# Designing a minibinder for the ATP synthase epsilon chain

Target, the ATP synthase epsilon chain from Planctomycetota: MAGLRCIVVTPERKVLEETADAVTVPLPDGELGIYPLHAPLIGRLGAGELRVRQGEKLRRFYVEGGFVEVLNDVVSVVTTRALTVRELAPDVLHQQLEQVIQTRAAGDEAIAERNAQAARLRAMLRIARRGE

Starting binder: EEEYSEEEIEEKAEDILKILDAIRKGDDETTKEALKEAAKSNGGKLSTLYRAAGNPKVMQKVRERRKQQ

Co-folded model of the target and the binder:
């Protein structure tokens, strides 16, 4: 039957609940491949590409951090945002990045937020290019 | 790594466990409620809880509580 069960939630909704042969999650410092019978794990989710493999089908999402649990072949991903590659429109993302770069920010917190927004948009663009 | 009091560690761990338990039960409404409650406990922002998930003491508490289930 199914090897893994992958569940992805955001504050607004359950984005995905599917069986899977393998799940790759982004960590703060790399990626982790999860297969059936993986040891229990609870950890921080990085910002990057979540991949869910189901036979020949590969589903890709941008996720924006959070936490992840692997337990008894259930992978639970709790994240702020989960966007499909189709939702990552390169033209819109490029426009948003240009606006963020051109925003004048005064003070350490405003500058850090502008830079964080730019980094997130660049990560989304990298994923959008791979999905084509 | 942020410094949390022992009480804050317990609160953050409980918030994380409630979300994970709700997800595993498979009930969308329960999951949504757990996320809302966690947001309220964290100043309306789940990002605060997500940062706490990077704290070794918080996650150790989560793992300890998970083993007791």
């Amino acid at each position: 039957m199914a090897g893994l069960r992958c569940i992805v939630v955001t504050p607004e909704r359950k984005v995905l609940e599917e069986t899977a042969d393998a799940v790759t999650v982004p960590l703060p410092d790399g990626e982790l491949g999860i297969y059936p019978l993986h040891a229990p794990l609870i950890g921080r989710l990085g910002a990057g590409e979540l991949r869910v493999r189901q036979g020949e089908k590969l589903r890709r999402f941008y996720v924006e951090g959070g936490f992840v649990e692997v337990l008894n072949d259930v992978v639970s991903v709790v994240t702020t945002r989960a966007l499909t590659v189709r939702e990552l429109a390169p033209d819109v993302l490029h426009q948003q990045l240009e606006q963020v770069i051109q925003t004048r920010a005064a003070g350490d917190e405003a500058i850090a937020e502008r830079n964080a927004q730019a980094a997130r948009l660049r990560a989304m663009l990298r994923i959008a290019r791979r999905g084509e | 790594e942020e410094e949390y009091s022992e009480e804050e560690i317990e609160e953050k761990a409980e918030d994380i466990l409630k979300i994970l338990d709700a997800i595993r039960k498979g009930d969308d409404e329960t999951t949504k409620e757990a996320l809302k409650e966690a947001a309220k406990s964290n100043g309306g922002k789940l990002s605060t809880l997500y940062r706490a998930a990077g704290n070794p003491k918080v996650m150790q508490k989560v793992r300890e509580r998970r083993k007791q289930q």

The target site is built mainly from strands. Its hydrophobic surface includes Val9, Pro11, Ile42, Phe67 and Val78, with the charged Lys14, Arg44 and Glu69 alongside. The binder has 69 residues and four helices.

All structures and binding outcomes here are computational predictions, and none comes from an assay. Each candidate is made from the running best and compared with it, and its replacements carry forward only if it ranks higher.

## Candidate 1

Q: What does Asp28Val + Gly54Asn + Arg66Leu do to the starting design?

A: Predicted affinity decreases sharply. The binder gives up the charges that paired Asp28 with target Lys14 and Arg66 with target Glu69, while Gly54 acquires a side chain near target Arg44. No reliable binding arrangement emerges, and any of these replacements could be responsible.

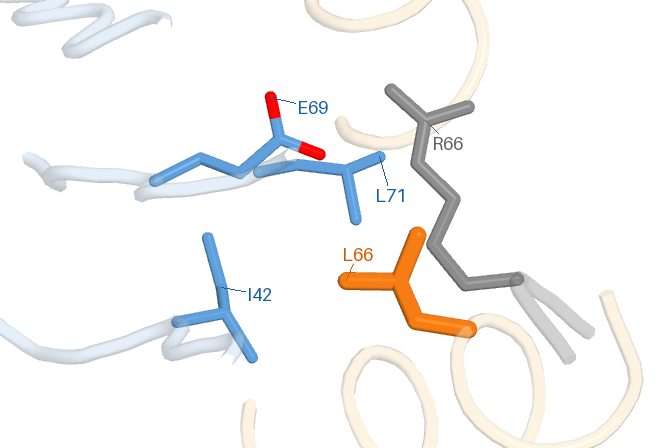
Arg66Leu near target Ile42, Glu69 and Leu71, with the old side chain gray, the new one orange and target residues blue. Throughout, dashed lines are the polar contacts of just the one model drawn; the text goes by what most predictions agree on, which may be fewer bonds.

## Candidate 2

Q: How does Arg66Tyr, in helix 4, fare?

A: It ranks about the same. Tyrosine hydrogen-bonds to target Glu69 and rests against it, which may offset losing arginine's salt bridge and its packing against target Ile42 and Leu71.

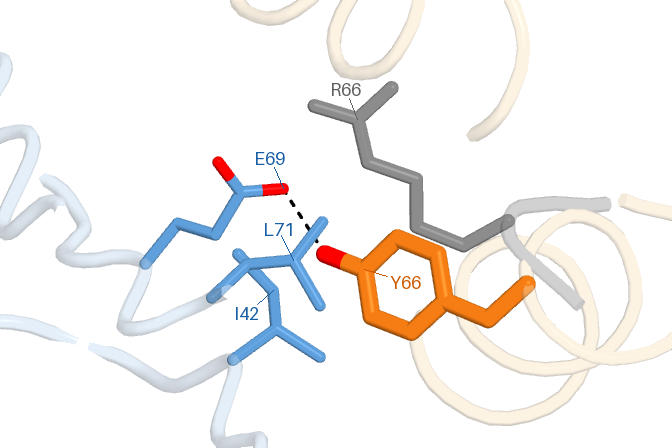
Arg66Tyr with target Ile42, Glu69 and Leu71.

## Candidate 3

Q: What follows from Ile19Ala + Leu20Asn + Gly54Tyr?

A: The candidate ranks far worse and cannot be placed reliably on the target. In helix 1, Ile19 and Leu20 both cover target Phe67, so shrinking one and making the other polar plausibly weakens hydrophobic packing. The bulky tyrosine at binder position 54 could also contribute.

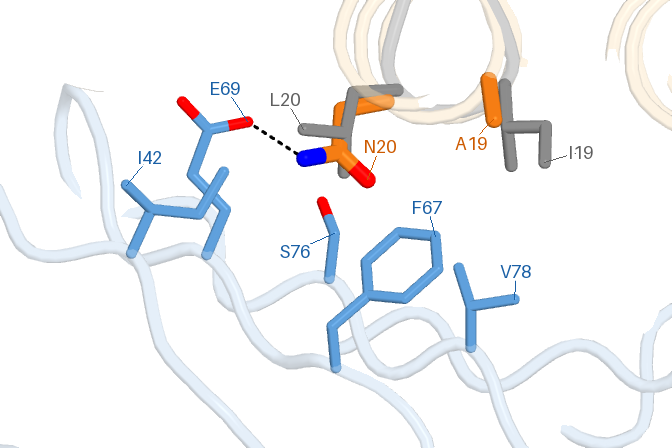
Ile19Ala + Leu20Asn facing target Ile42, Phe67, Glu69 and Val78.

## Candidate 4

Q: Does Tyr50Phe, in helix 3, change the prediction?

A: Predicted affinity increases, making this the running best. The ring keeps target Phe67, Val78, Thr79 and Thr80, and trades Gly66 for Pro11. This largely nonpolar patch probably suits a ring without a hydroxyl, which is costly to bury unpaired.

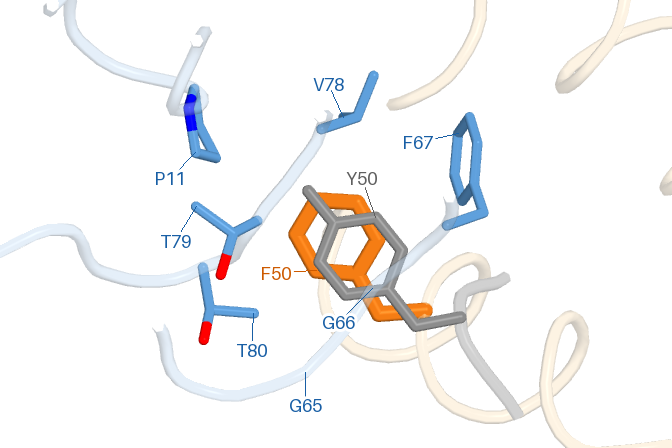
Tyr50Phe among target Pro11, Phe67, Val78, Thr79 and Thr80.

## Candidate 5

Q: Where does Leu20Phe + Phe50Leu + Ala53Leu rank?

A: It ranks lower. Binder Phe20 reaches more of the target and Leu53 stays against target Phe67, but Leu50 touches only target Gly66. Binder Ile19 also loses its packing. Removing the ring at position 50 is a plausible cause, though it is not tested alone.

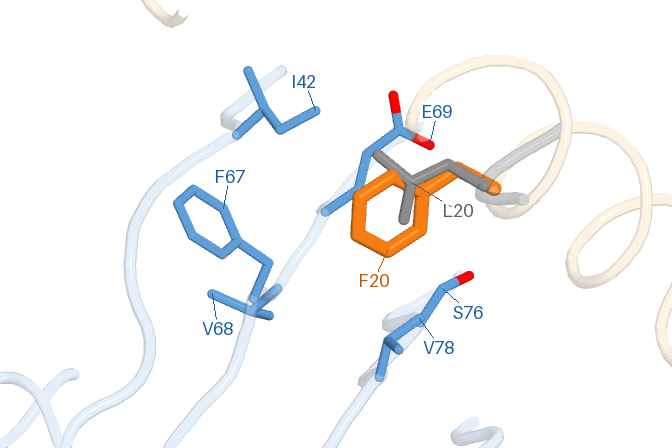
Leu20Phe beside target Ile42, Phe67, Glu69 and Val78.

## Candidate 6

Q: What is the effect of Leu20Phe + Thr31Tyr + Arg63Met?

A: Predicted affinity decreases greatly. Yet binder Tyr31 gains hydrogen bonds to the target backbone at Thr10, Arg13 and Lys14, and binder Phe20 and Met63 broaden their packing. Meanwhile, binder Ile19 leaves target Val78 and binder Leu46 leaves target Pro11, suggesting that the new rings disturb the existing fit.

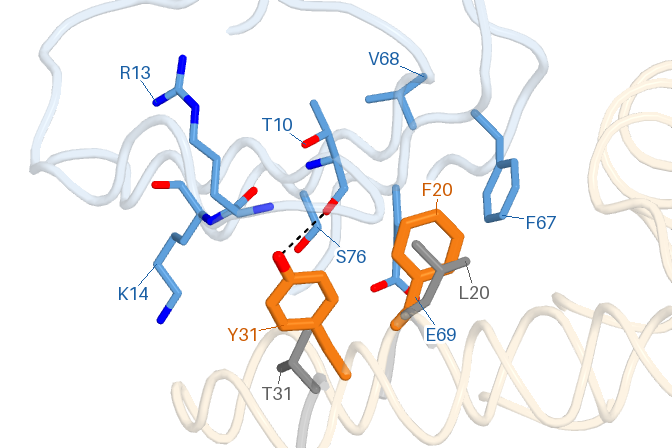
Leu20Phe + Thr31Tyr with target Thr10, Arg13, Lys14, Phe67 and Glu69.

## Candidate 7

Q: How does Glu1Asn + Leu17Ile + Ala53Glu compare?

A: It ranks far lower. Binder positions 1 and 17 have no lasting target contact, which points toward position 53. Glutamate there forms a salt bridge with target Arg44 but abandons alanine's contact with target Phe67. A charge beside that hydrophobic ring may cost more than the bridge returns.

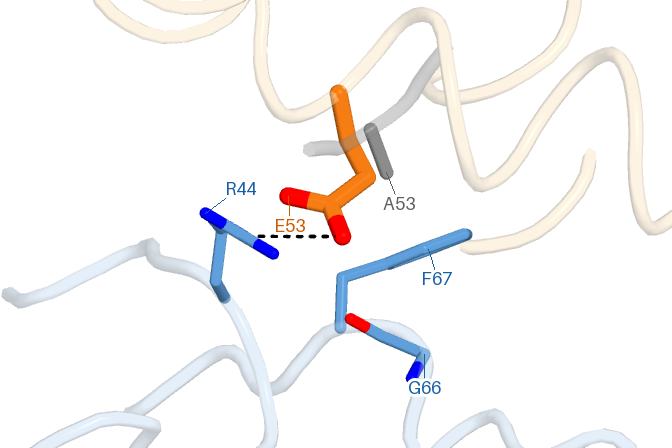
Ala53Glu near target Arg44, Gly66 and Phe67.

## Candidate 8

Q: What happens with Glu2Pro + Lys32Met + Met59Ala?

A: The candidate ranks higher and becomes the running best. In helix 2, where lysine had no lasting contact, Met32 lays its flexible, nonpolar chain along target Val9, Pro11, Glu12 and Arg13. Binder Ala59 only grazes target Ile42, and binder Pro2 stays clear. The new packing may explain the gain, but no replacement is isolated.

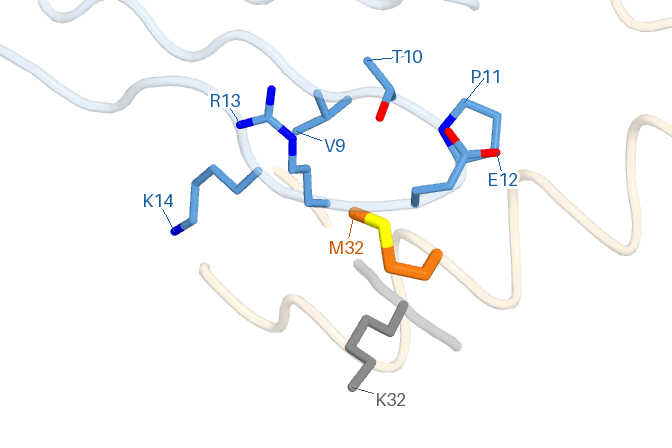
Lys32Met along target Val9 through Lys14.

## Candidate 9

Q: What does Arg63Leu do in helix 4?

A: Predicted affinity is essentially unchanged. Leucine extends the packing from target Ile42 to Pro40 and Leu41. Losses elsewhere, including binder Ile19 against target Phe67, may cancel any benefit.

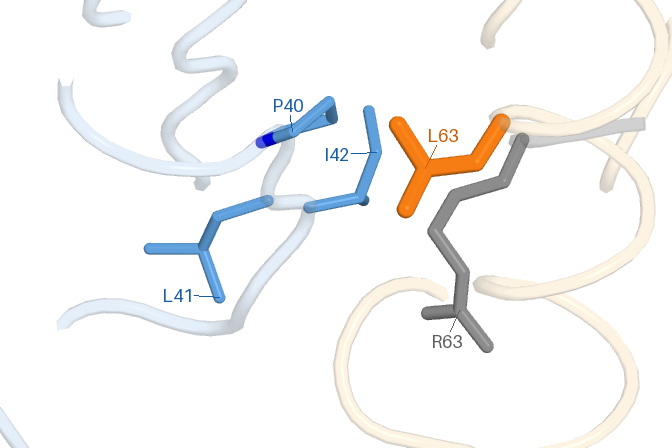
Arg63Leu beside target Pro40, Leu41 and Ile42.

## Candidate 10

Q: Does Arg51Lys, in helix 3, shift the ranking?

A: The ranking holds about level. Either side chain lies against target Arg44, and lysine preserves the positive charge, so the chemistry changes little.

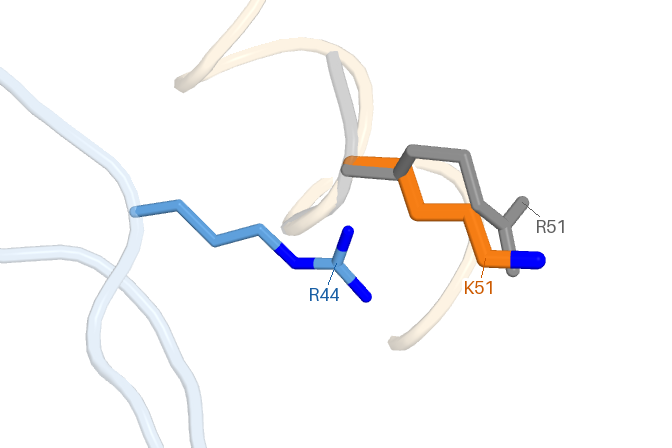
Arg51Lys next to target Arg44.

## Candidate 11

Q: How does the combination Arg51Lys + Lys61Leu + Arg63Leu fare?

A: It ranks about the same. Binder Lys51 and Leu63 repeat the contacts they make singly, while position 61 stays off the target with either side chain.

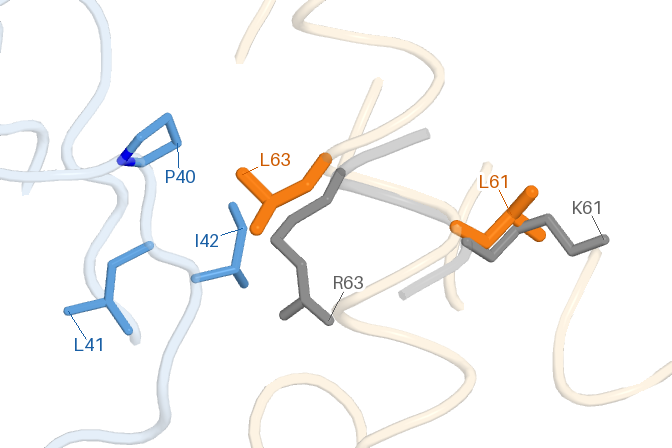
Lys61Leu + Arg63Leu with target Pro40, Leu41 and Ile42.

## Candidate 12

Q: What comes of Gly54Lys, in helix 3?

A: Predicted affinity decreases steeply. Despite a new backbone hydrogen bond to target Arg44, binder Ile19 loses target Phe67 and binder Met32 loses target Val9. Asparagine and tyrosine here also appear in far worse candidates, so the fit may depend on glycine's small size or backbone freedom.

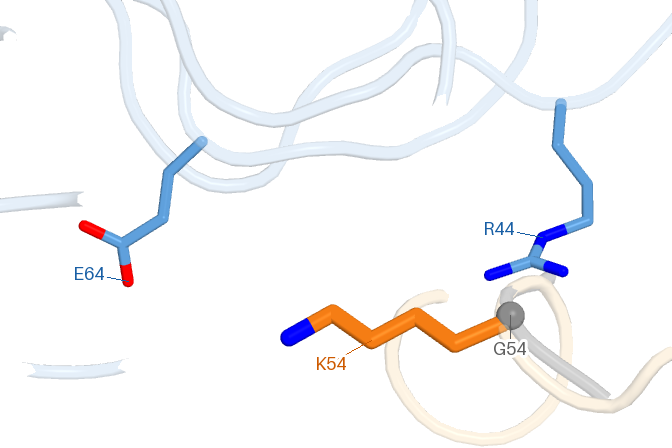
Gly54Lys near target Arg44 and Glu64, with the old binder superimposed on the new pose.

## Candidate 13

Q: Where does Glu1Ser + Arg24Glu + Arg63Leu rank?

A: It ranks better and becomes the running best. Binder Leu63 again covers target Pro40, Leu41 and Ile42. Neither Ser1 nor Glu24 holds a target contact, so Arg24's links to target Glu69, Leu71 and Val74 disappear. Since Arg63Leu alone is neutral, the other replacements probably contribute, though the contacts do not show how.

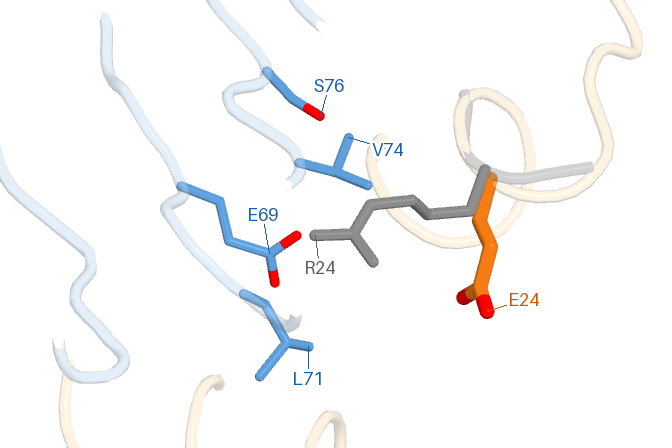
Arg24Glu with target Glu69, Leu71, Val74 and Ser76.

## Candidate 14

Q: What follows from Pro2Glu + Met32Lys + Leu35Met?

A: Predicted affinity stays much the same. Binder Lys32 narrows its contact to target Glu12, hydrogen-bonding to the backbone there. Binder Met35 reaches beyond target Pro11 to Thr10 and Val78, perhaps compensating.

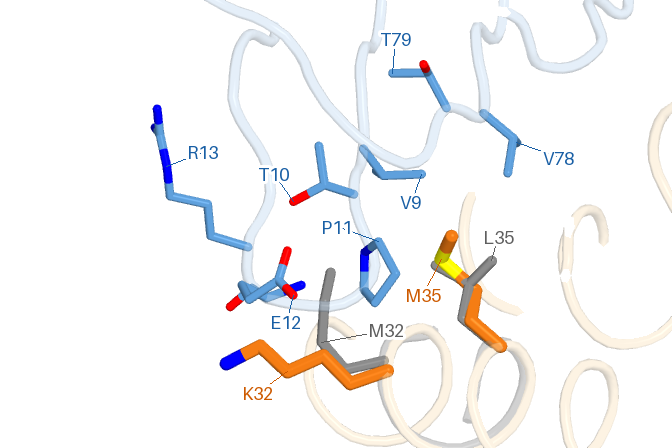
Met32Lys + Leu35Met near target Thr10, Pro11, Glu12 and Val78.

## Candidate 15

Q: How does Ile23Phe + Asp28Glu + Val62Met compare?

A: It ranks far worse. Binder Phe23 shifts from target Ile7 toward Ser76 and Val78. Binder Glu28 keeps its charge but loses the salt bridge to target Lys14, while binder Met62 stays on target Ile42. Every replacement adds size, so crowding or altered spacing may be responsible.

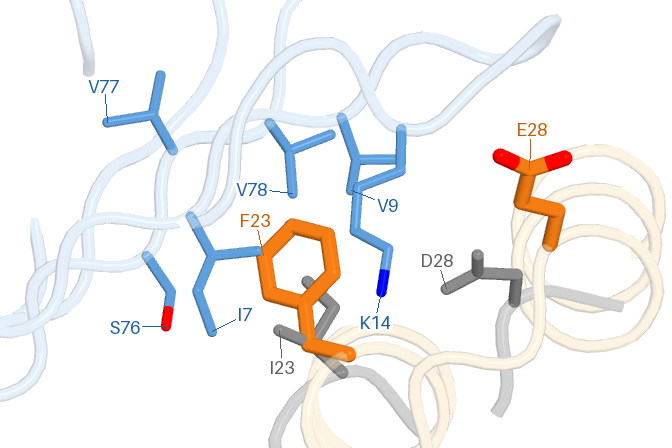
Ile23Phe + Asp28Glu with target Ile7, Val9, Lys14, Ser76 and Val78.

## Candidate 16

Q: What is the effect of Ile16Tyr + Leu49Phe + Arg66Lys?

A: Predicted affinity decreases. Each position keeps its contacts, including the salt bridge to target Glu69. However, binder Ile19 loses target Val78, and binder Leu46 and Phe50 lose target Thr80. The larger rings near target Phe67 may displace these neighbors.

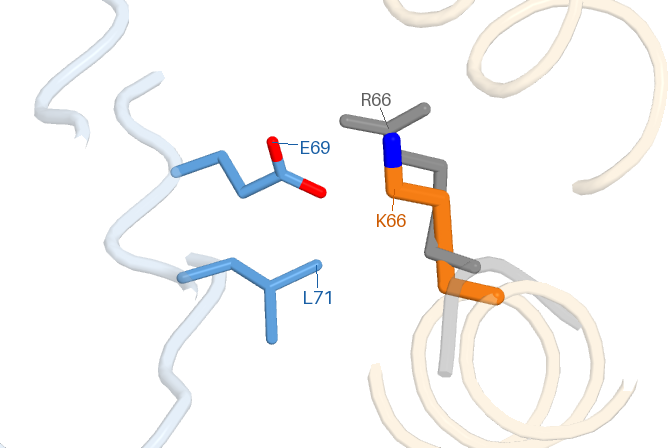
Arg66Lys beside target Glu69 and Leu71.

## Candidate 17

Q: What happens with Met32Lys + Ala53Val + Leu63Arg?

A: The ranking hardly moves. Binder Val53 keeps target Phe67 and adds Ile42 and Gly43, possibly balancing the reduced packing at binder positions 32 and 63.

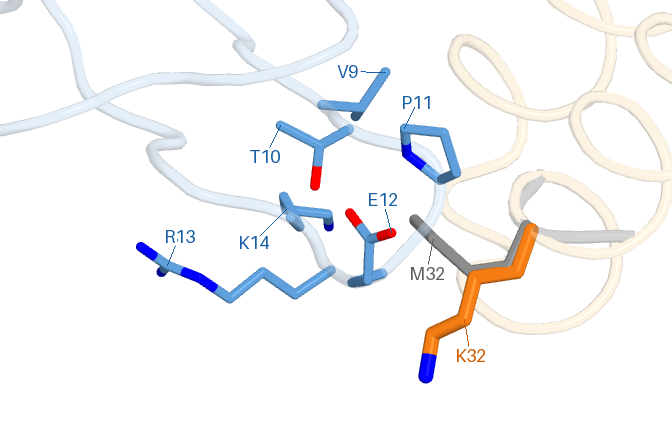
Met32Lys along target Val9 through Lys14.

## What this target wants from a binder

Candidate 13 is the overall best and ranks far higher than the start. It carries Glu1Ser + Glu2Pro + Arg24Glu + Lys32Met + Tyr50Phe + Met59Ala + Arg63Leu.

Final binder: SPEYSEEEIEEKAEDILKILDAIEKGDDETTMEALKEAAKSNGGKLSTLFRAAGNPKVAQKVLERRKQQ

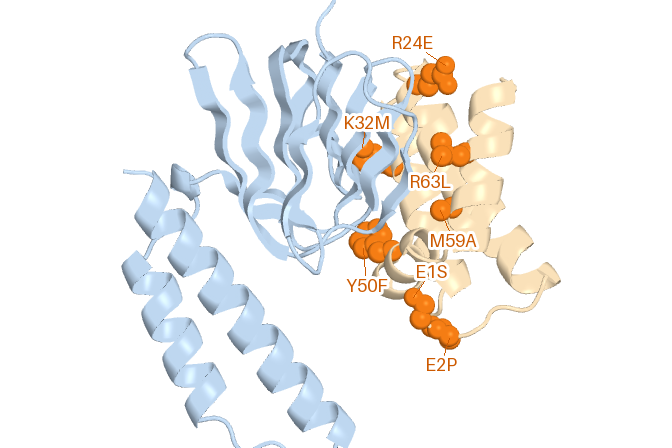
The final complex, with the target pale blue, the binder pale orange and side chains that differ from the start as orange spheres.

The predictions favor closely fitted hydrophobic cover over target Val9, Phe67 and Val78. The binder supplies it through aliphatic Ile16, Ile19, Leu20 and Ile23, a small nonpolar residue at 53, and Phe50, the only gain traced to a single replacement.

Around this core, they favor keeping binder Gly54, an aspartate at 28 opposite target Lys14, and a residue at 66 that can pair with target Glu69. Binder Met32, Leu35 and Leu46 cover target Pro11, while binder Ala59, Val62 and Leu63 cover target Ile42, although positions 32 and 63 also accept long, positively charged side chains.

The predictions argue against lysine at binder position 54. Less certainly, because these replacements come in groups, they disfavor other side chains there, glutamate at 53 and new aromatic rings in helix 1. Extra contacts appear to be worth little when they unsettle the core packing.